Designing an antibody Fv against a Bacillus molybdopterin synthase sulfur carrier subunit

The site on this Bacillus protein, the sulfur carrier subunit of molybdopterin synthase, poses a problem of mixed chemistry. Acidic side chains lie among lysines, a histidine, a tyrosine and isoleucines. A binder must cover the nonpolar surfaces while supplying partners for any polar groups it takes out of water.

Target sequence: MITILLFANLREEVGSEKLAIIEKREMYVHQLKKWLKNNYQLQTLDKVMVAINEEFVTDEDIVKAGDIVAFIPPVSGG

Starting Fv: VH: DVQLQESGPSLVKPSQTLSLTCSVTGDSVTSAHRSWIRKFPGNRLEYMGYVSRRGDLIYNPSLKSRISITRDTSKNQYYLDLNSVTTEDTATYYCANSNIGYWGQGTLVTVSA VL: DIVLTQSPATLSVTPGNSVSLSCRASQSLDKYLHWYQQKSHESPRLLIKYTSTRESGIPSRFSGSGSGTDFTLSINSVETEDFGMYFCQQSEALPLTFGGGTKLEIK

Folding the sequences together gives this model.
Amino acid sequence: MITILLFANLREEVGSEKLAIIEKREMYVHQLKKWLKNNYQLQTLDKVMVAINEEFVTDEDIVKAGDIVAFIPPVSGG
Amino acid sequence: DVQLQESGPSLVKPSQTLSLTCSVTGDSVTSAHRSWIRKFPGNRLEYMGYVSRRGDLIYNPSLKSRISITRDTSKNQYYLDLNSVTTEDTATYYCANSNIGYWGQGTLVTVSA
Amino acid sequence: DIVLTQSPATLSVTPGNSVSLSCRASQSLDKYLHWYQQKSHESPRLLIKYTSTRESGIPSRFSGSGSGTDFTLSINSVETEDFGMYFCQQSEALPLTFGGGTKLEIK
């Protein structure tokens, strides 16, 4: 099970601050982003920062069962 | 400059374990994904698997029961073990830097009785 | 597994002419399609990453294009050192896979 944490506008667009995905296979971060876009009507995730288990990662990093993945939109000043 | 050098036997008998070493210089073995790729006679390439920079093991499902990839940070090396080889495992074996990047020179391994 | 189909299998060209090599995928790859060159007795060399980004040190006569499932490597004004094998590779999904290759040879 992969736990997804959604912040700011993403939380509001999805209607939840937390999602769970029951997935047994490893996947790239960019695949997970594509899954989110396909399952929710999100505009874009291209400027969103991603952290796996509290460590910032890139699209080429691997997500696996048991990971906690945070999607953190950029914050404009203020 | 990063350099990758494969080493190990050039001839392995069927049913044995093929064991190869990749020596990494100019970079830490933990700073990138560390891959093994093989090229069969006839130019078919197969991505065998890798150890991620975070330490996760990713194996091609076609090899999952036979393959093991490990690394040794103190020697700055990583390794391929392929169990129960047959003549169909005859190939040139490459270690590679990252999922897309530089490859070592390759080492031909022949599996023959 | 994502299947990559390269065509043609062999492409004969006179030096100075331009060519295009095709790679077609069994599903959409977004930008995650890459091109390698392998000359005789050498290891593969990365030419193009993420569809169209030339790797450092690669001559400008090499270019990549495409989207979705259809990708092209173009070589403008082929030189004698360009003859060899060309492979596409995808990193859209695990496991990573390669195309069967295109042999570029002198006509």

All structures and binding outcomes here come from computation, not from experiment. Numbering runs sequentially along each chain and follows no antibody scheme. Binder residues carry the prefix VH or VL, and unprefixed residues belong to the target. Each step modifies the current lead, initially the starting Fv, and is judged against it.

Step 1. The VL Y32D variant, modelled with the target, is seemingly a weaker binder. The CDR-L1 tyrosine packs against H30, whereas the aspartate variant yields no reliable pose. Exchanging a ring for a carboxylate near acidic D59 and E60 plausibly sacrifices packing and adds repulsion.

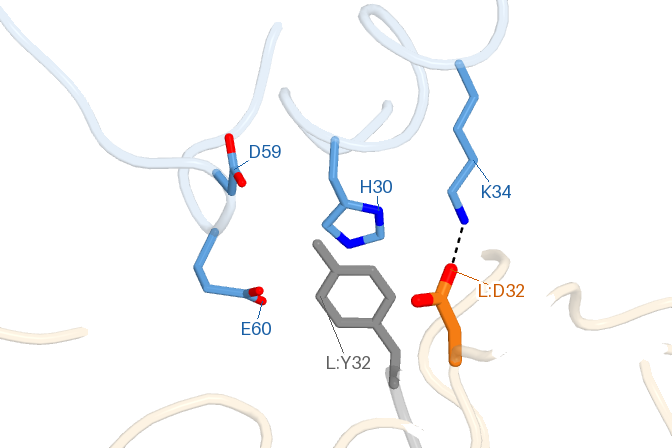
VL Y32D is shown with H30, K34, D59 and E60, with the old side chain gray, the new one orange and target residues blue. In every panel, a dashed line is a polar contact in that particular model; the text goes by what most predictions agree on, which may be fewer bonds.

Step 2. For binding, VH L57Y/VL Y32N/VL Y50N is predicted to be detrimental. VH L57 has no steady contact, but VL Y32 rests on H30 and VL Y50, in CDR-L2, hydrogen-bonds to E60. The variant cannot be placed with confidence. Asparagine may be too short to replace these tyrosines, although the substitutions cannot be separated.

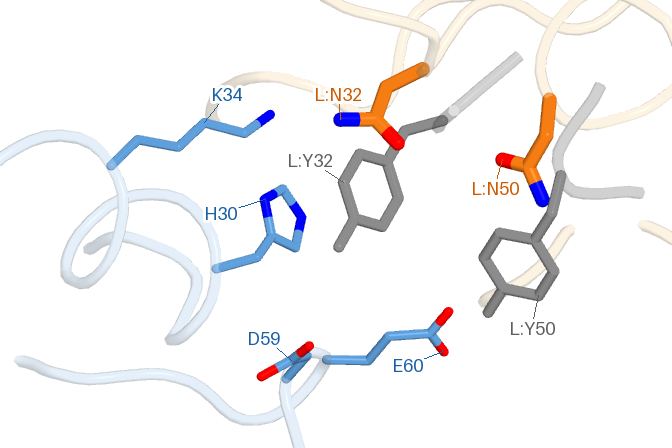
VL Y32N and VL Y50N appear with H30, K34, D59 and E60.

Step 3. The affinity of VH L57R/VL L94G probably sinks below that of the current lead. VL L94, in CDR-L3, packs against E26 and Y28, and glycine has no side chain to offer them. That is a likely cost, but no dependable pose emerges and the arginine may also contribute.

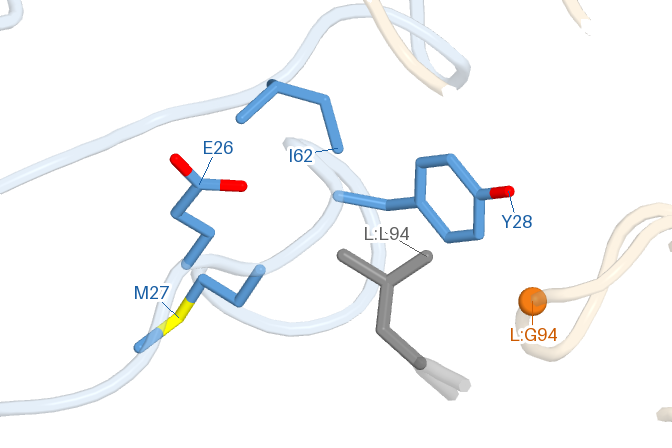
VL L94G is drawn with E26, M27, Y28 and I62.

Step 4. Computed against the current lead, VL L94Y is negative for binding. Leucine's fit against E26 and Y28 gives way to an uncertain pose, suggesting that this space does not readily accept a long, rigid ring. The starting Fv remains the lead.

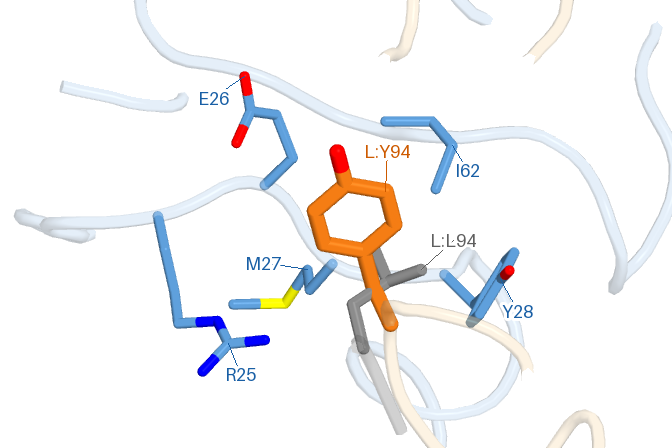
VL L94Y is shown among R25, E26, M27, Y28 and I62.

Step 5. The VH A32G/VL S91N form is expected to grip the target more tightly, and becomes the current lead. In CDR-L3, asparagine keeps the serine's main-chain hydrogen bond to H30, packs on Y28 and hydrogen-bonds to E60, a natural partner for an amide donor. VL Y50 gains packing on E60, while VH N99 loses its hydrogen bond to Y28. VH position 32 makes no steady contact before or after, but an indirect contribution from glycine remains possible.

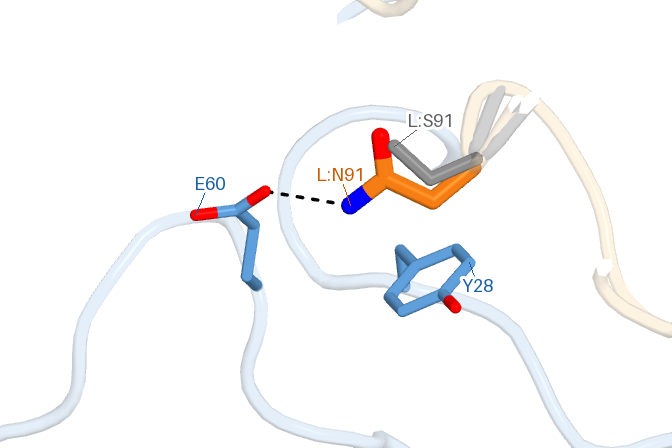
VL S91N appears with Y28 and E60.

Step 6. In the model, VH R53E/VL N91H/VL L96A seems a weaker binder. VH R53, in CDR-H2, forms a salt bridge with D61 and a hydrogen bond to the F56 backbone, and glutamate keeps neither. Histidine preserves the asparagine's contacts, but alanine scarcely reaches Y28, where VL L96 packed, and VL Y50 loses its packing on E60. Charge reversal and reduced packing may both matter.

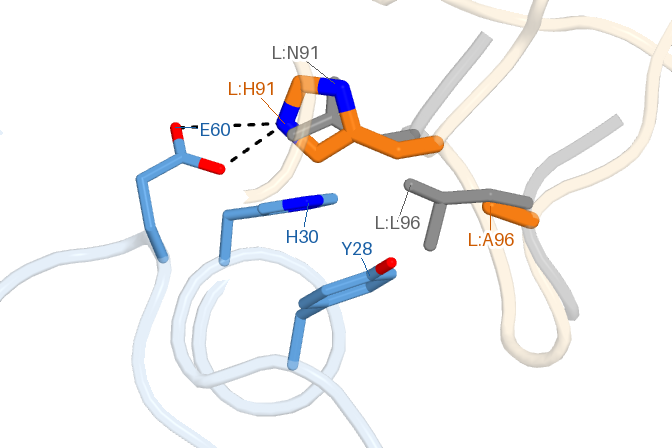
VL N91H and VL L96A are drawn with Y28, H30 and E60.

Step 7. VH D56Y is predicted to be roughly neutral for binding. The CDR-H2 aspartate packs on K64 and forms a salt bridge with it. Tyrosine instead lies against I62, K64 and D67 and hydrogen-bonds to D67. Broader contact apparently offsets the lost charge pair, and the lead retains aspartate.

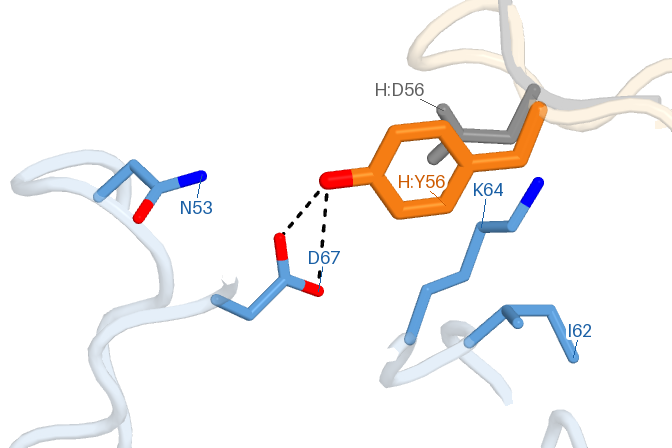
VH D56Y is shown with N53, I62, K64 and D67.

Step 8. The affinity of VH N99S probably stays about level with that of the current lead. This CDR-H3 asparagine now only grazes E60, and serine makes no steady contact, so little seems to be at stake. The substitution is not kept.

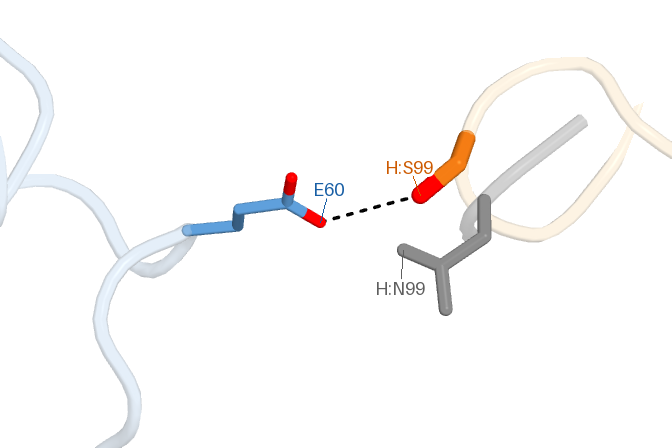
VH N99S appears beside E60.

Step 9. The computed outcome of VL N91Y is strongly negative for binding. Asparagine engages Y28, H30 and E60, whereas the tyrosine variant has no trustworthy pose. The space among these residues is probably too confined for so large a ring.

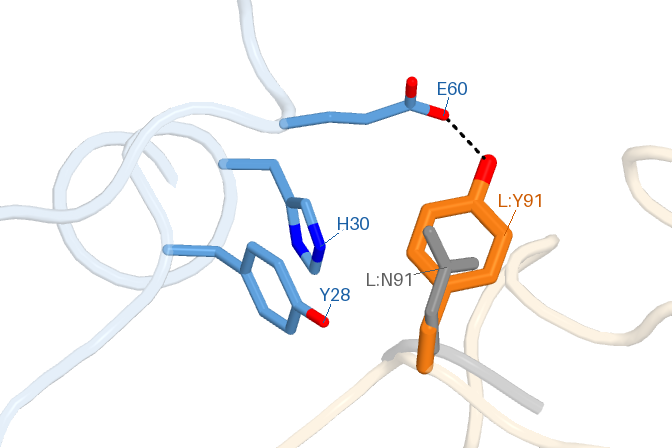
VL N91Y is drawn with Y28, H30 and E60.

Step 10. The VH Y50W form is predicted to hold the target more tightly, and becomes the current lead. The CDR-H2 tyrosine packs on I62, and tryptophan keeps that contact while also reaching Y28. As the only substitution, it earns the credit, probably because its broader ring covers more nonpolar surface.

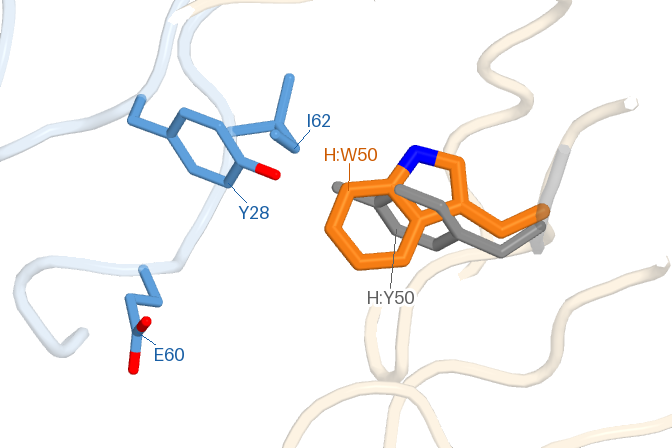
VH Y50W is shown with Y28, E60 and I62.

Step 11. Modelled in complex, VH N99P/VL N91S appears to bind more weakly. Proline packs on E60, which VH N99 merely brushes. Serine, however, retains only the main-chain bond to H30, giving up the Y28 packing and the E60 hydrogen bond. Those losses seem to outweigh the new contact.

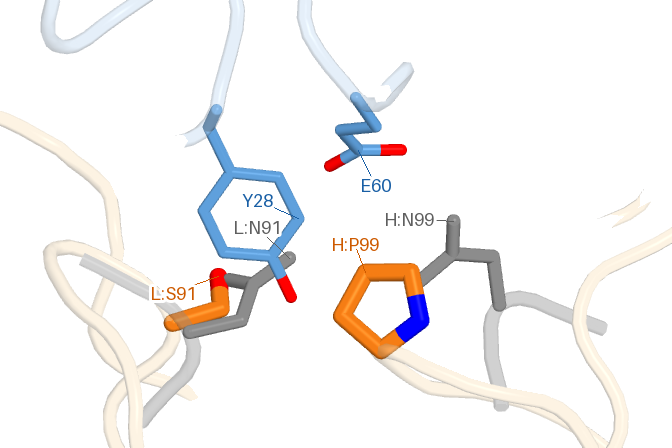
VL N91S and VH N99P appear with Y28 and E60.

Step 12. VH R54Y/VH D56E is expected to be detrimental to binding. In CDR-H2, the arginine lies against I52 and E55, while tyrosine only skims F56. Glutamate keeps the packing on K64 and forms a salt bridge with it, but approaches the like charge of D67. VH H33 also loses its hydrogen bond to the E60 backbone, and VH R53 its salt bridge with E55, suggesting a wider disturbance.

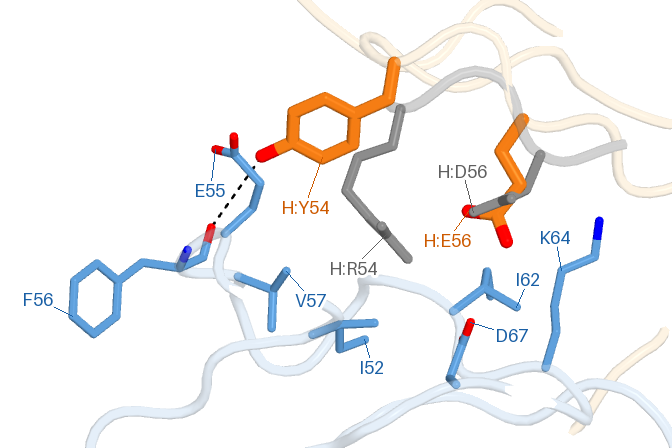
VH R54Y and VH D56E are drawn with I52, E55, F56, K64 and D67.

Step 13. The affinity of VL Y32K/VL L94I/VL L96M probably falls far below that of the current lead. Lysine still packs on H30, and isoleucine adds M27 to the leucine's contacts with E26 and Y28. Methionine largely withdraws from Y28, and VL Y50 stops packing on E60, though VL D30 gains a salt bridge with K34. These modest shifts do not fully explain so large a drop.

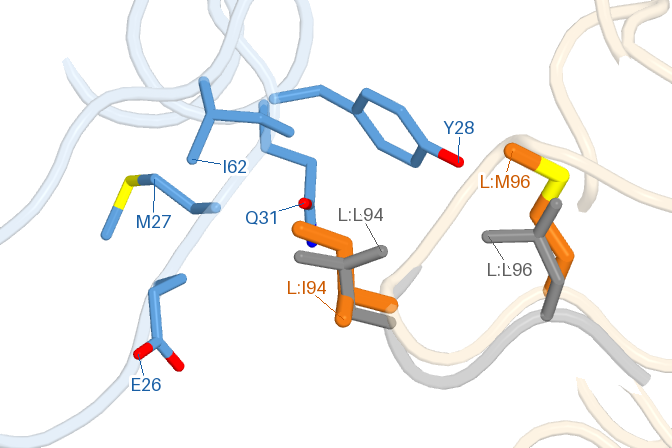
VL L94I and VL L96M are shown with E26, M27, Y28, Q31 and I62.

Step 14. Computed against the current lead, VL Y32H/VL Y50E is strongly negative for binding. Histidine maintains contact with H30, but glutamate loses both the packing and the hydrogen bond that VL Y50 makes with E60. VL N91 loses its bond to E60 as well. Repulsion between carboxylates is a likely cause, although the histidine may share responsibility.

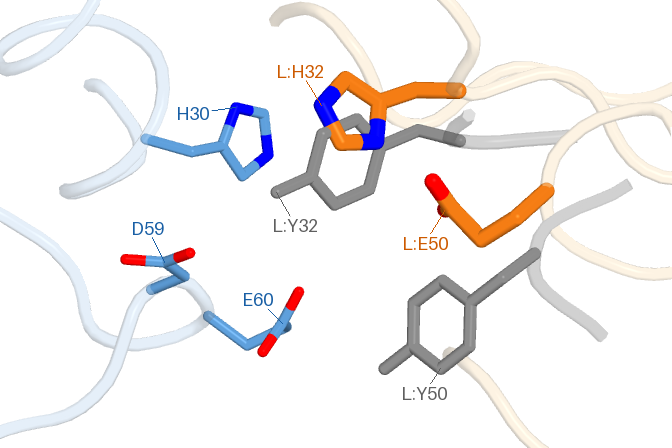
VL Y32H and VL Y50E appear with H30, D59 and E60.

Step 15. The VL Y32H/VL N91Q/VL A93V form is predicted to grip less tightly. Histidine again packs on H30, and glutamine reproduces the asparagine's contacts. Valine keeps the alanine's faint touch on Q31 but not on Y28. With so little changed, the contacts leave the decline unexplained.

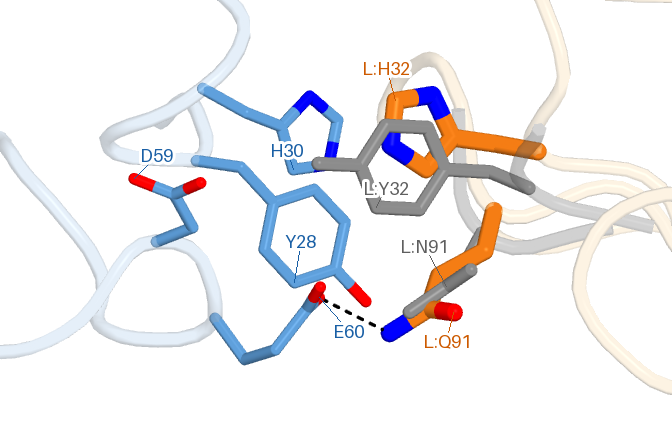
VL N91Q and VL Y32H are drawn with Y28, H30, D59 and E60.

Step 16. The modelled VL E55A/VL N91S variant is seemingly a weaker binder. VL position 55, in CDR-L2, has no steady contact with either side chain. Serine again forfeits the Y28 packing and the E60 hydrogen bond. The parallel with step 11 supports a preference for asparagine, though neither step isolates it.

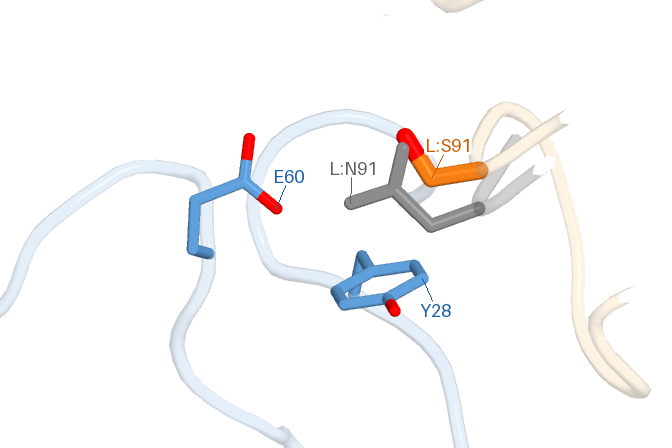
VL N91S is shown with Y28 and E60.

Step 17. VH N99P/VH I100P/VL S28T is predicted to benefit binding, and becomes the current lead. VH P99 adds a light touch on Y28 to the asparagine's marginal contact with E60. VH P100 brushes E60 and VL T28, in CDR-L1, brushes K34, where their predecessors made no steady contact. Such faint contacts explain little. Adjacent prolines may stiffen CDR-H3 in a suitable shape, but no single substitution can be credited.

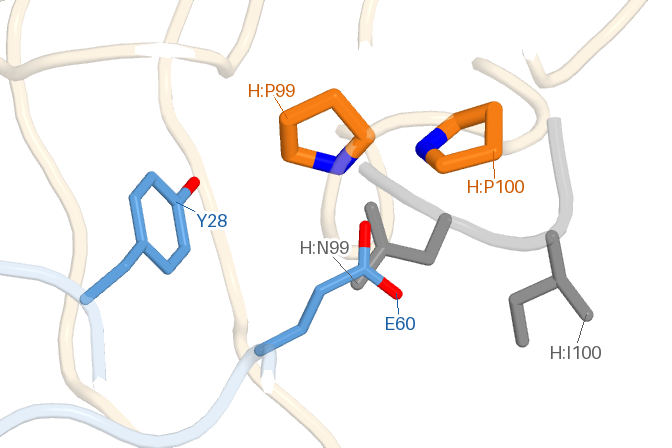
VH N99P and VH I100P appear with Y28 and E60, with the old binder overlaid on the new pose.

Step 18. The affinity of VL E92K probably drops far below that of the current lead. The CDR-L3 glutamate forms a salt bridge with K34, whereas lysine only grazes Y28, H30 and Q31. VL Y32 also loses packing on E60. VL D30 pairs with K34 and VH R53 bonds to the F56 backbone, but these gains apparently cannot offset the charge reversal.

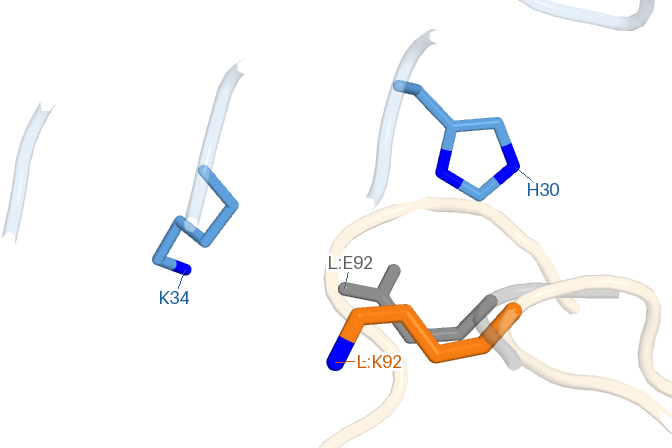
VL E92K is drawn with H30 and K34.

The best design is the lead from step 17, carrying VH A32G/Y50W/N99P/I100P and VL S28T/S91N. It is predicted to bind far better than the starting Fv, with moderate confidence in the modelled interface.

Final Fv: VH: DVQLQESGPSLVKPSQTLSLTCSVTGDSVTSGHRSWIRKFPGNRLEYMGWVSRRGDLIYNPSLKSRISITRDTSKNQYYLDLNSVTTEDTATYYCANSPPGYWGQGTLVTVSA VL: DIVLTQSPATLSVTPGNSVSLSCRASQTLDKYLHWYQQKSHESPRLLIKYTSTRESGIPSRFSGSGSGTDFTLSINSVETEDFGMYFCQQNEALPLTFGGGTKLEIK

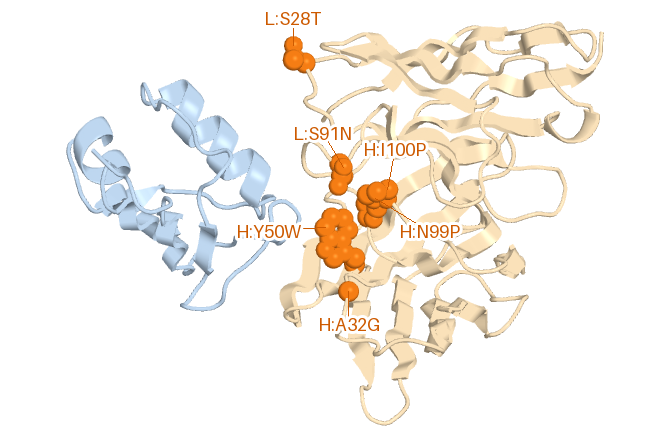
The whole final complex is shown with the target pale blue, the binder pale orange and side chains that differ from the start as orange spheres.

The predictions favor an interface built around Y28, E60 and I62. Tryptophan at VH 50 spans Y28 and I62, leucines at VL 94 and 96 pack on Y28, and VH I58 covers E26 and I62. E60 receives neutral hydrogen-bond donors from VL Y50 and VL N91, while VH H33 bonds to its backbone and VL Y32 packs against both it and H30. The proline pair in CDR-H3 is favored only together with VL T28.

Around this core, the models favor complementary charges: arginines at VH 53 and 54 toward the acidic E55 and D61 patch, and glutamate at VL 92 toward K34. VH 56, facing K64, accepts aspartate or tyrosine. The clearest things to avoid are tyrosine at VL 91 or 94, aspartate at VL 32 and lysine at VL 92. Combined substitutions also argue, less directly, against acids at VL 50 or VH 53 and against shortening the side chains that pack on Y28.